# Substitutions in a minibinder against a bacterial response regulator

The target is a response regulator transcription factor from Alphaproteobacteria, or possibly one domain of it: MQPLRFLIIDDHPLFLEALEMALHVAFPMARVETADSIEAAHLALAKGARPDLILLDLKMPDIAGFEGVVSLKAASPRTPLCIISSISGEEIVHQLRDLGAAGFINKSEKREKIIAAVRQLLDGKLHFGVAADMPVLPGVAARQREIDILARLRELTPQQYKVLTLICEGKLNKQIAYELDIVETTVKAHITSIFKKLAIHNRTQAVLIMQRLKLQGLAVDQPESVMELEPSRAG

The starting design is a minibinder of 75 residues: DRDERREEFISIFNIAHSLYTSAAREAKSRKDRRRILYRFAAAARRHAELYEDDIREELEEEFRERAKEMEEEIQ

The site centres on a target helix bearing Pro13, Leu14, Phe15, Glu17, Ala18, Met21, Ala22 and Val25. On one side lie the target's loop residues His12 and Lys59, and on the other its Arg111 and Glu112. The binder approaches with two helices: the first runs from target His12 to Arg111, and the second covers Pro13, Leu14, Glu17 and Met21.

All structures and binding effects described here are inferred by computation, and none has been observed experimentally. Substitutions are always in the binder, and each mutant is compared with the baseline, the best design up to that point.

## The second helix at target His12

H47E ranks far higher than the starting design. The original histidine touches only target Leu14. The glutamate keeps that contact, reaches Pro13, and forms hydrogen bonds with target His12 and the backbone of Leu14. Elsewhere, binder Arg39 gains a salt bridge to target Glu17, and binder Ala44 meets Leu14. Backbone NH groups at the start of a helix often lack partners, so a carboxylate probably suits this spot especially well. H47E is carried forward.

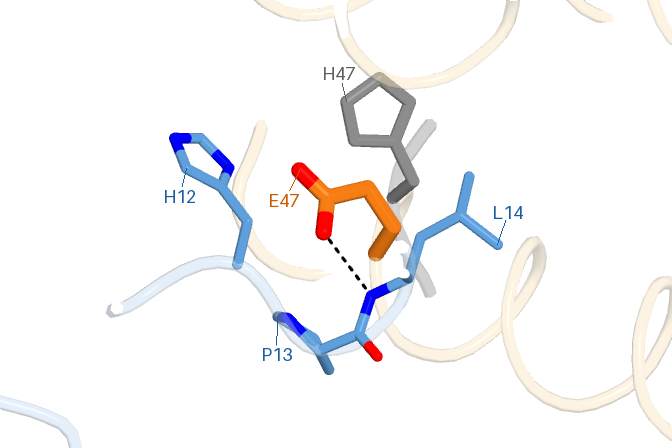
H47E beside target His12, Pro13 and Leu14, with the old side chain in gray, the new one in orange and target residues in blue. The close-ups each come from a single predicted structure, whose polar contacts are dashed; the text follows the consensus of the predictions, so the two can differ.

## The first helix along the site

With L19I, the modelled interaction gets weaker. Isoleucine lies against target Ala18 and Arg111 just as leucine does, although binder Glu47 loses touch with target Pro13. The contacts say little about the cause, but branching closer to the backbone may fit this space less well. Leu19 stays in the binder.

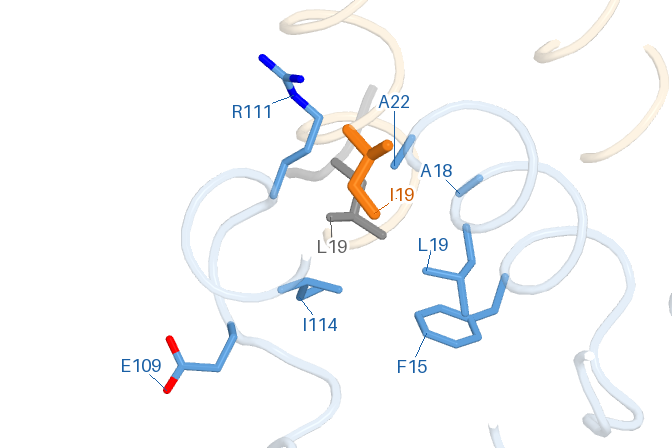
L19I among target residues including Phe15, Ala18, Ala22 and Arg111.

A23R is predicted to weaken binding sharply and is discarded. The alanine touches target Met21, and the arginine extends that contact to Val25. The extra reach brings a positive charge onto a nonpolar patch near target Arg111, where the cost of shedding water and possible repulsion could outweigh any added packing.

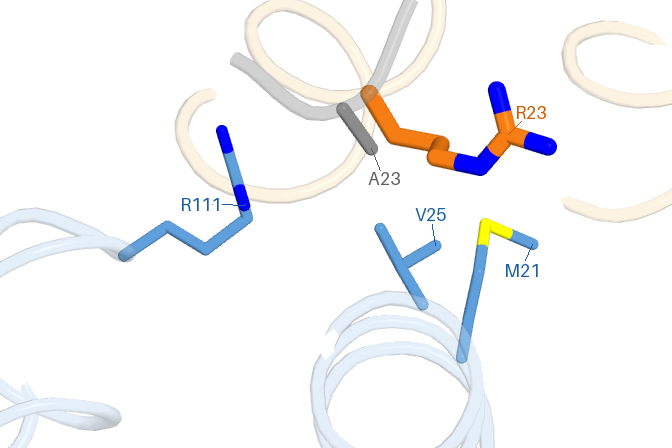
A23R with target Met21, Val25 and Arg111.

The A16Q mutant is far less likely to bind, by the model, and is also dropped. Binder Ala16 rests against target Leu14, whereas the glutamine mutant yields no reliable bound arrangement from which to read contacts. A plausible inference is that this close, hydrophobic spot cannot house a longer polar side chain.

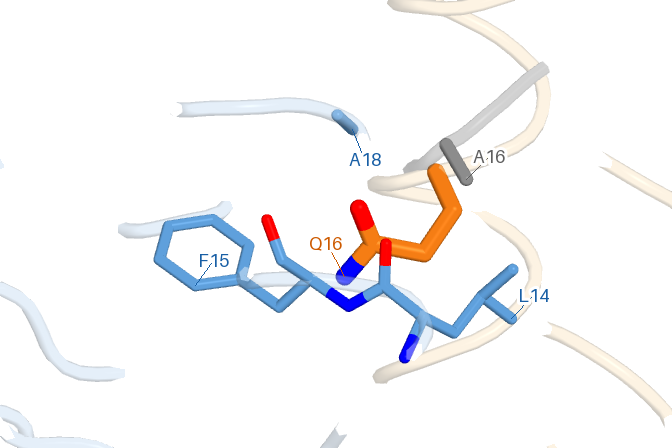
A16Q near target Leu14, Phe15 and Ala18.

L19H/A43S ranks lower, leaving the baseline as it is. His19 keeps the leucine's contacts with target Ala18 and Arg111, and Ser43, on the second helix, keeps the alanine's with Leu14 and Glu17. Both substitutions add polarity against largely nonpolar surface without a new hydrogen bond to the target. That may explain the decline, but their separate effects are unknown.

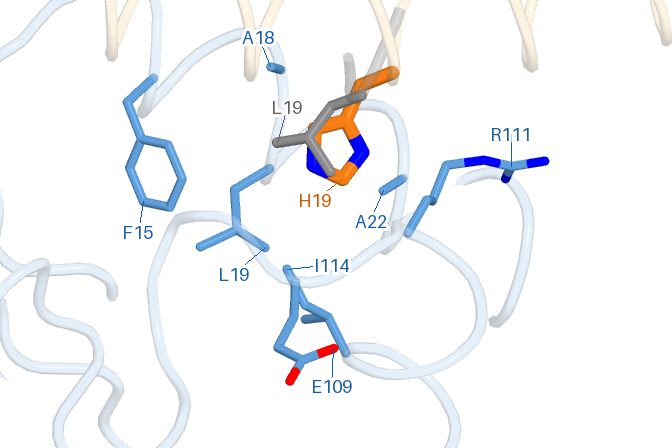
L19H among target residues including Phe15, Ala18, Ala22 and Arg111.

On introducing E8P, the modelled interface deteriorates greatly. In the baseline, binder Glu8 lies against target His12, hydrogen bonds to it and forms a salt bridge with Lys59. Proline makes no lasting contact with the target, and binder Glu47 again slips from Pro13. Proline also lacks the backbone NH that a helix needs, so distortion may compound the loss of polar bonds. Glu8 is retained.

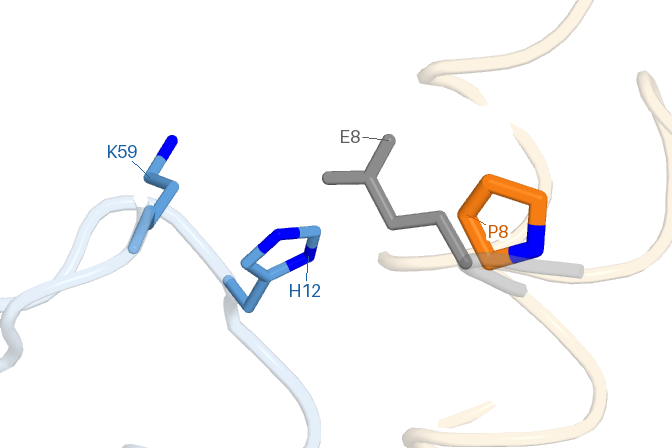
E8P beside target His12 and Lys59.

## The target helix and neighbouring Arg111

A44Y leaves the ranking essentially unchanged and is not adopted. Tyrosine, like the alanine it replaces on the second helix, touches only target Leu14. Binder Leu19 gains contact with target Phe15, while binder Ala23 loses Met21 and Glu47 loses Pro13. There seems to be room for a ring here, but no net benefit from it.

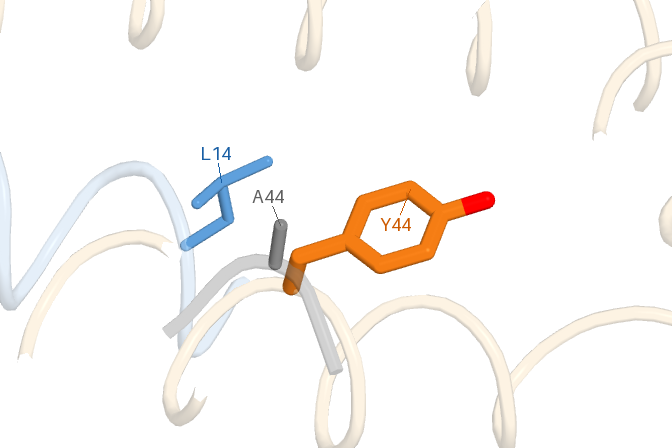
A44Y next to target Leu14.

A23I is predicted to strengthen binding. Where alanine reaches only target Met21, isoleucine also meets Ala22 and Arg111, and binder Leu19 picks up target Phe15. Set beside the arginine result, this suggests that position 23 benefits from added bulk when it is compact and uncharged. The mutant becomes the baseline, now carrying A23I/H47E.

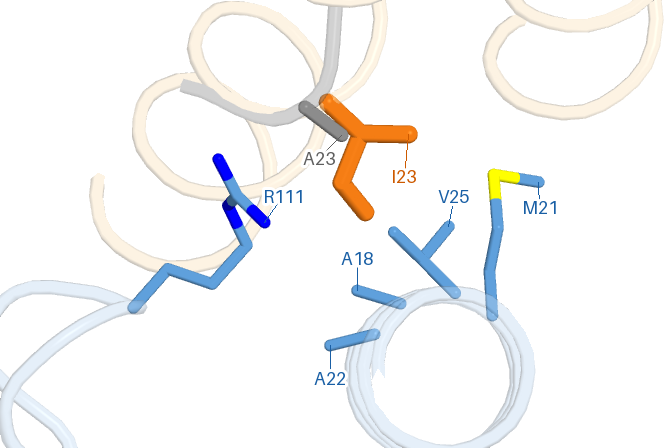
A23I with target Ala18, Met21, Ala22, Val25 and Arg111.

The modelled interaction is about as strong with E26D as without it. Aspartate preserves the glutamate's salt bridge to target Arg111 and remains close to the like charge of Glu112. Shortening the side chain thus seems to alter neither the attraction nor the repulsion much, and the baseline keeps Glu26.

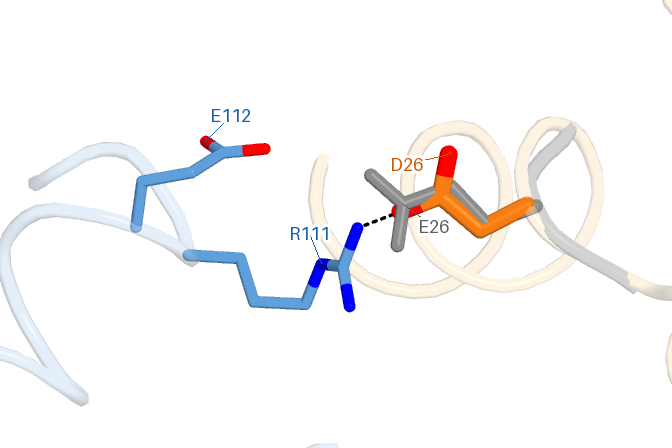
E26D near target Arg111 and Glu112.

With D1S/Y20F, the modelled interface improves. Binder residue 1 lies in a loop and has no persistent target contact as either aspartate or serine. Phe20 covers target Glu17, Ala18 and Met21 as the tyrosine does, while binder Leu19 loses its contact with Phe15. Removing a hydroxyl may make the ring easier to bury, but the contacts do not explain the gain, and neither substitution is tested alone. Both are carried forward.

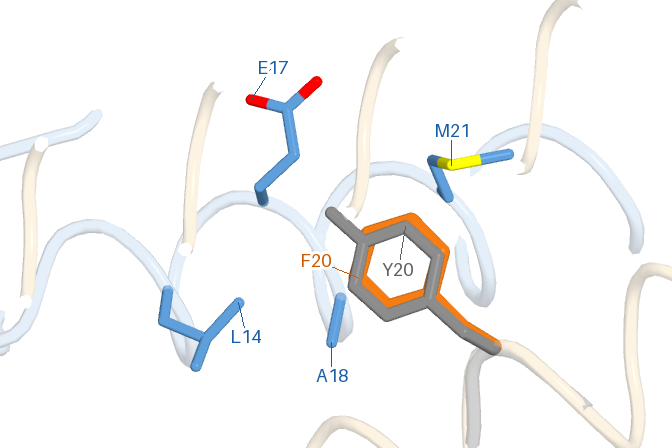
Y20F against target Leu14, Glu17, Ala18 and Met21.

## The second helix over target Leu14 and Glu17

F40K makes no appreciable difference to the rank. The phenylalanine rests on target Leu14, which the lysine only grazes. Binder Ala44 also loses Leu14, while binder Leu19 regains target Phe15. Because several other binder residues surround Leu14, this ring may be dispensable. The baseline nevertheless keeps Phe40.

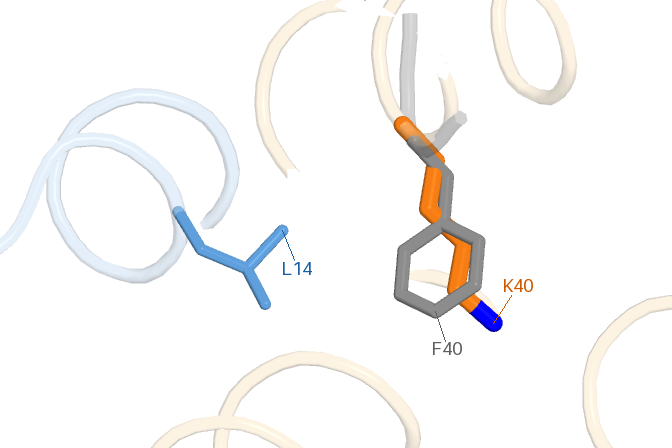
F40K next to target Leu14.

By the model, R39V is about as likely to bind as the baseline, and it is set aside. Valine maintains the arginine's contacts with target Glu17 and Met21 but cannot form its salt bridge to Glu17. That bridge appears to contribute little, perhaps because binder Arg46 pairs with the same glutamate.

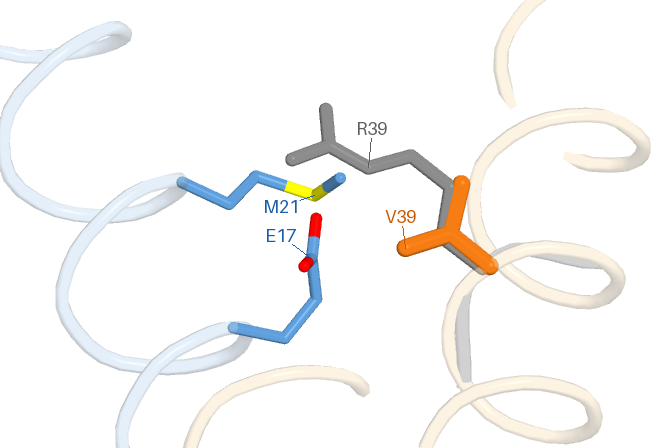
R39V with target Glu17 and Met21.

R39E likewise ranks level with the baseline. The glutamate still touches target Met21, but it places a negative charge near Glu17 where arginine offers a salt bridge. Tolerance of a positive, neutral or negative residue suggests that water screens the charge at this position. Arg39 remains.

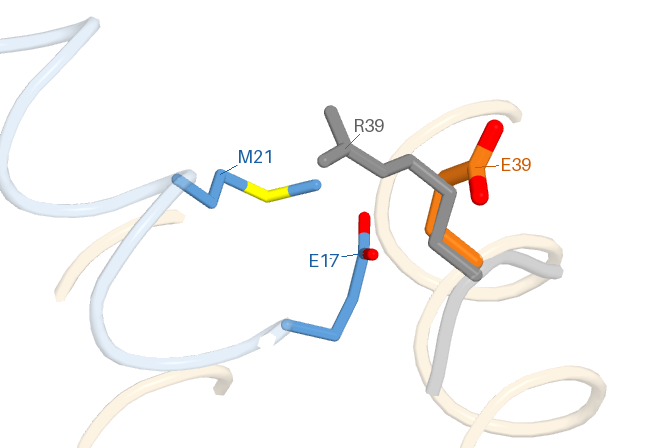
R39E with target Glu17 and Met21.

## Around target His12 and Pro13

F13V/E47Q is predicted to weaken binding. Val13 makes fuller contact with target Leu14 than the phenylalanine, which only brushes it. Gln47 keeps the hydrogen bond to the Leu14 backbone and still touches His12, but loses the hydrogen bond to His12 and the contact with Pro13. Binder Glu8 also loses its packing against His12 and its salt bridge to Lys59. Loss of the carboxylate may loosen this polar cluster, although a contribution from F13V cannot be excluded. Neither substitution is kept.

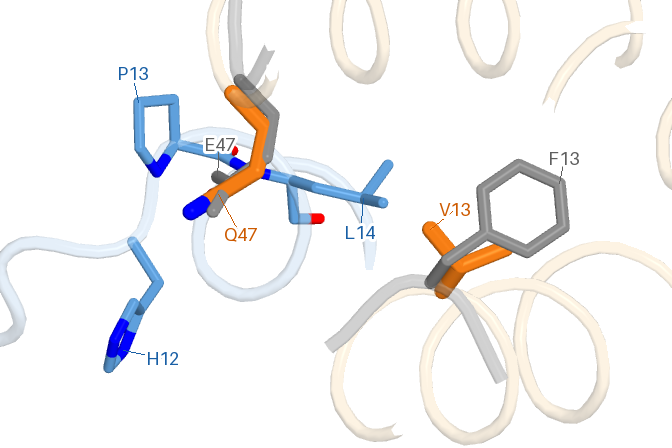
F13V/E47Q near target His12, Pro13 and Leu14, with the old binder laid onto the new pose.

For E47N/L50F, the modelled interaction gets weaker, and the baseline stands. Asn47 touches target Pro13 and Leu14 but lacks the glutamate's hydrogen bonds and its contact with His12. Phe50 sits against Pro13 as the leucine does, and binder Glu8 again loses its salt bridge to target Lys59. A shorter, neutral residue at position 47 is a plausible cause, though the larger ring at position 50 could share responsibility.

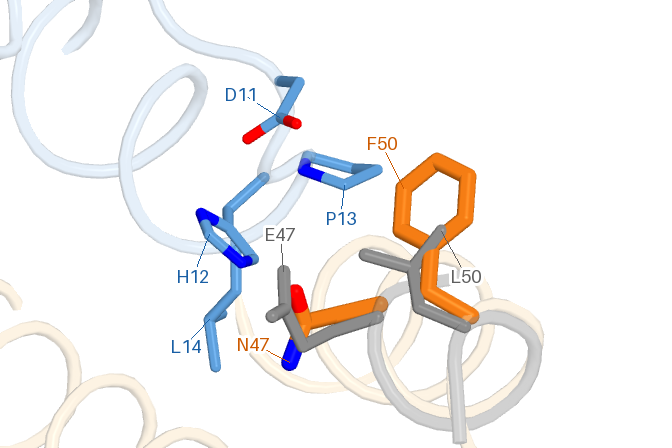
E47N/L50F near target Asp11, His12, Pro13 and Leu14.

## The resulting design

The best design overall carries D1S/Y20F/A23I/H47E. It ranks far higher than the starting design, and its interface is predicted with confidence.

Its sequence is: SRDERREEFISIFNIAHSLFTSIAREAKSRKDRRRILYRFAAAARREAELYEDDIREELEEEFRERAKEMEEEIQ

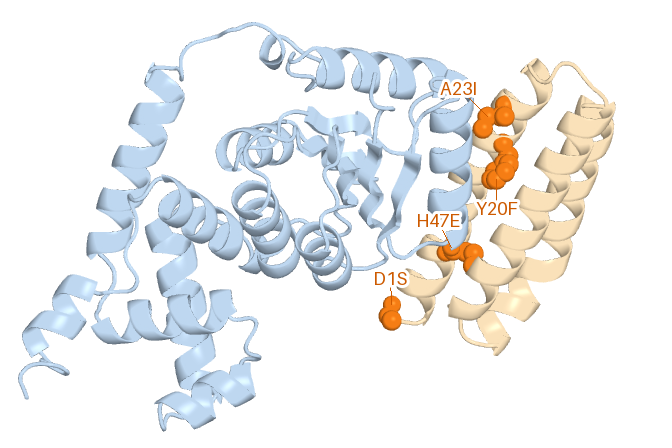
The whole final complex, with the target in pale blue, the binder in pale orange and side chains that differ from the start as orange spheres.

## What the target asks of a binder

The predictions favor acidic residues around target His12. Glutamate at binder position 47 gives the largest gain, bonding to His12 and the Leu14 backbone, while Glu8 links His12 and Lys59. The mutants with a neutral amide at position 47 rank lower, though each carries another substitution.

Along the target helix, the predictions favor closely fitted nonpolar side chains on the binder: a small alanine at 16 against Leu14, leucine at 19 against Ala18, an aromatic ring at 20 over Ala18 and Met21, and isoleucine at 23 between Met21, Ala22 and Arg111. Phenylalanine at 20 is supported only together with D1S. Either acid serves at position 26 opposite target Arg111, and positions 39, 40 and 44 tolerate very different side chains without a predicted gain.

The substitutions most clearly disfavored are proline at binder position 8, glutamine at 16 and arginine at 23. The predictions also weigh against isoleucine at 19 and against making positions 19 and 43 polar together.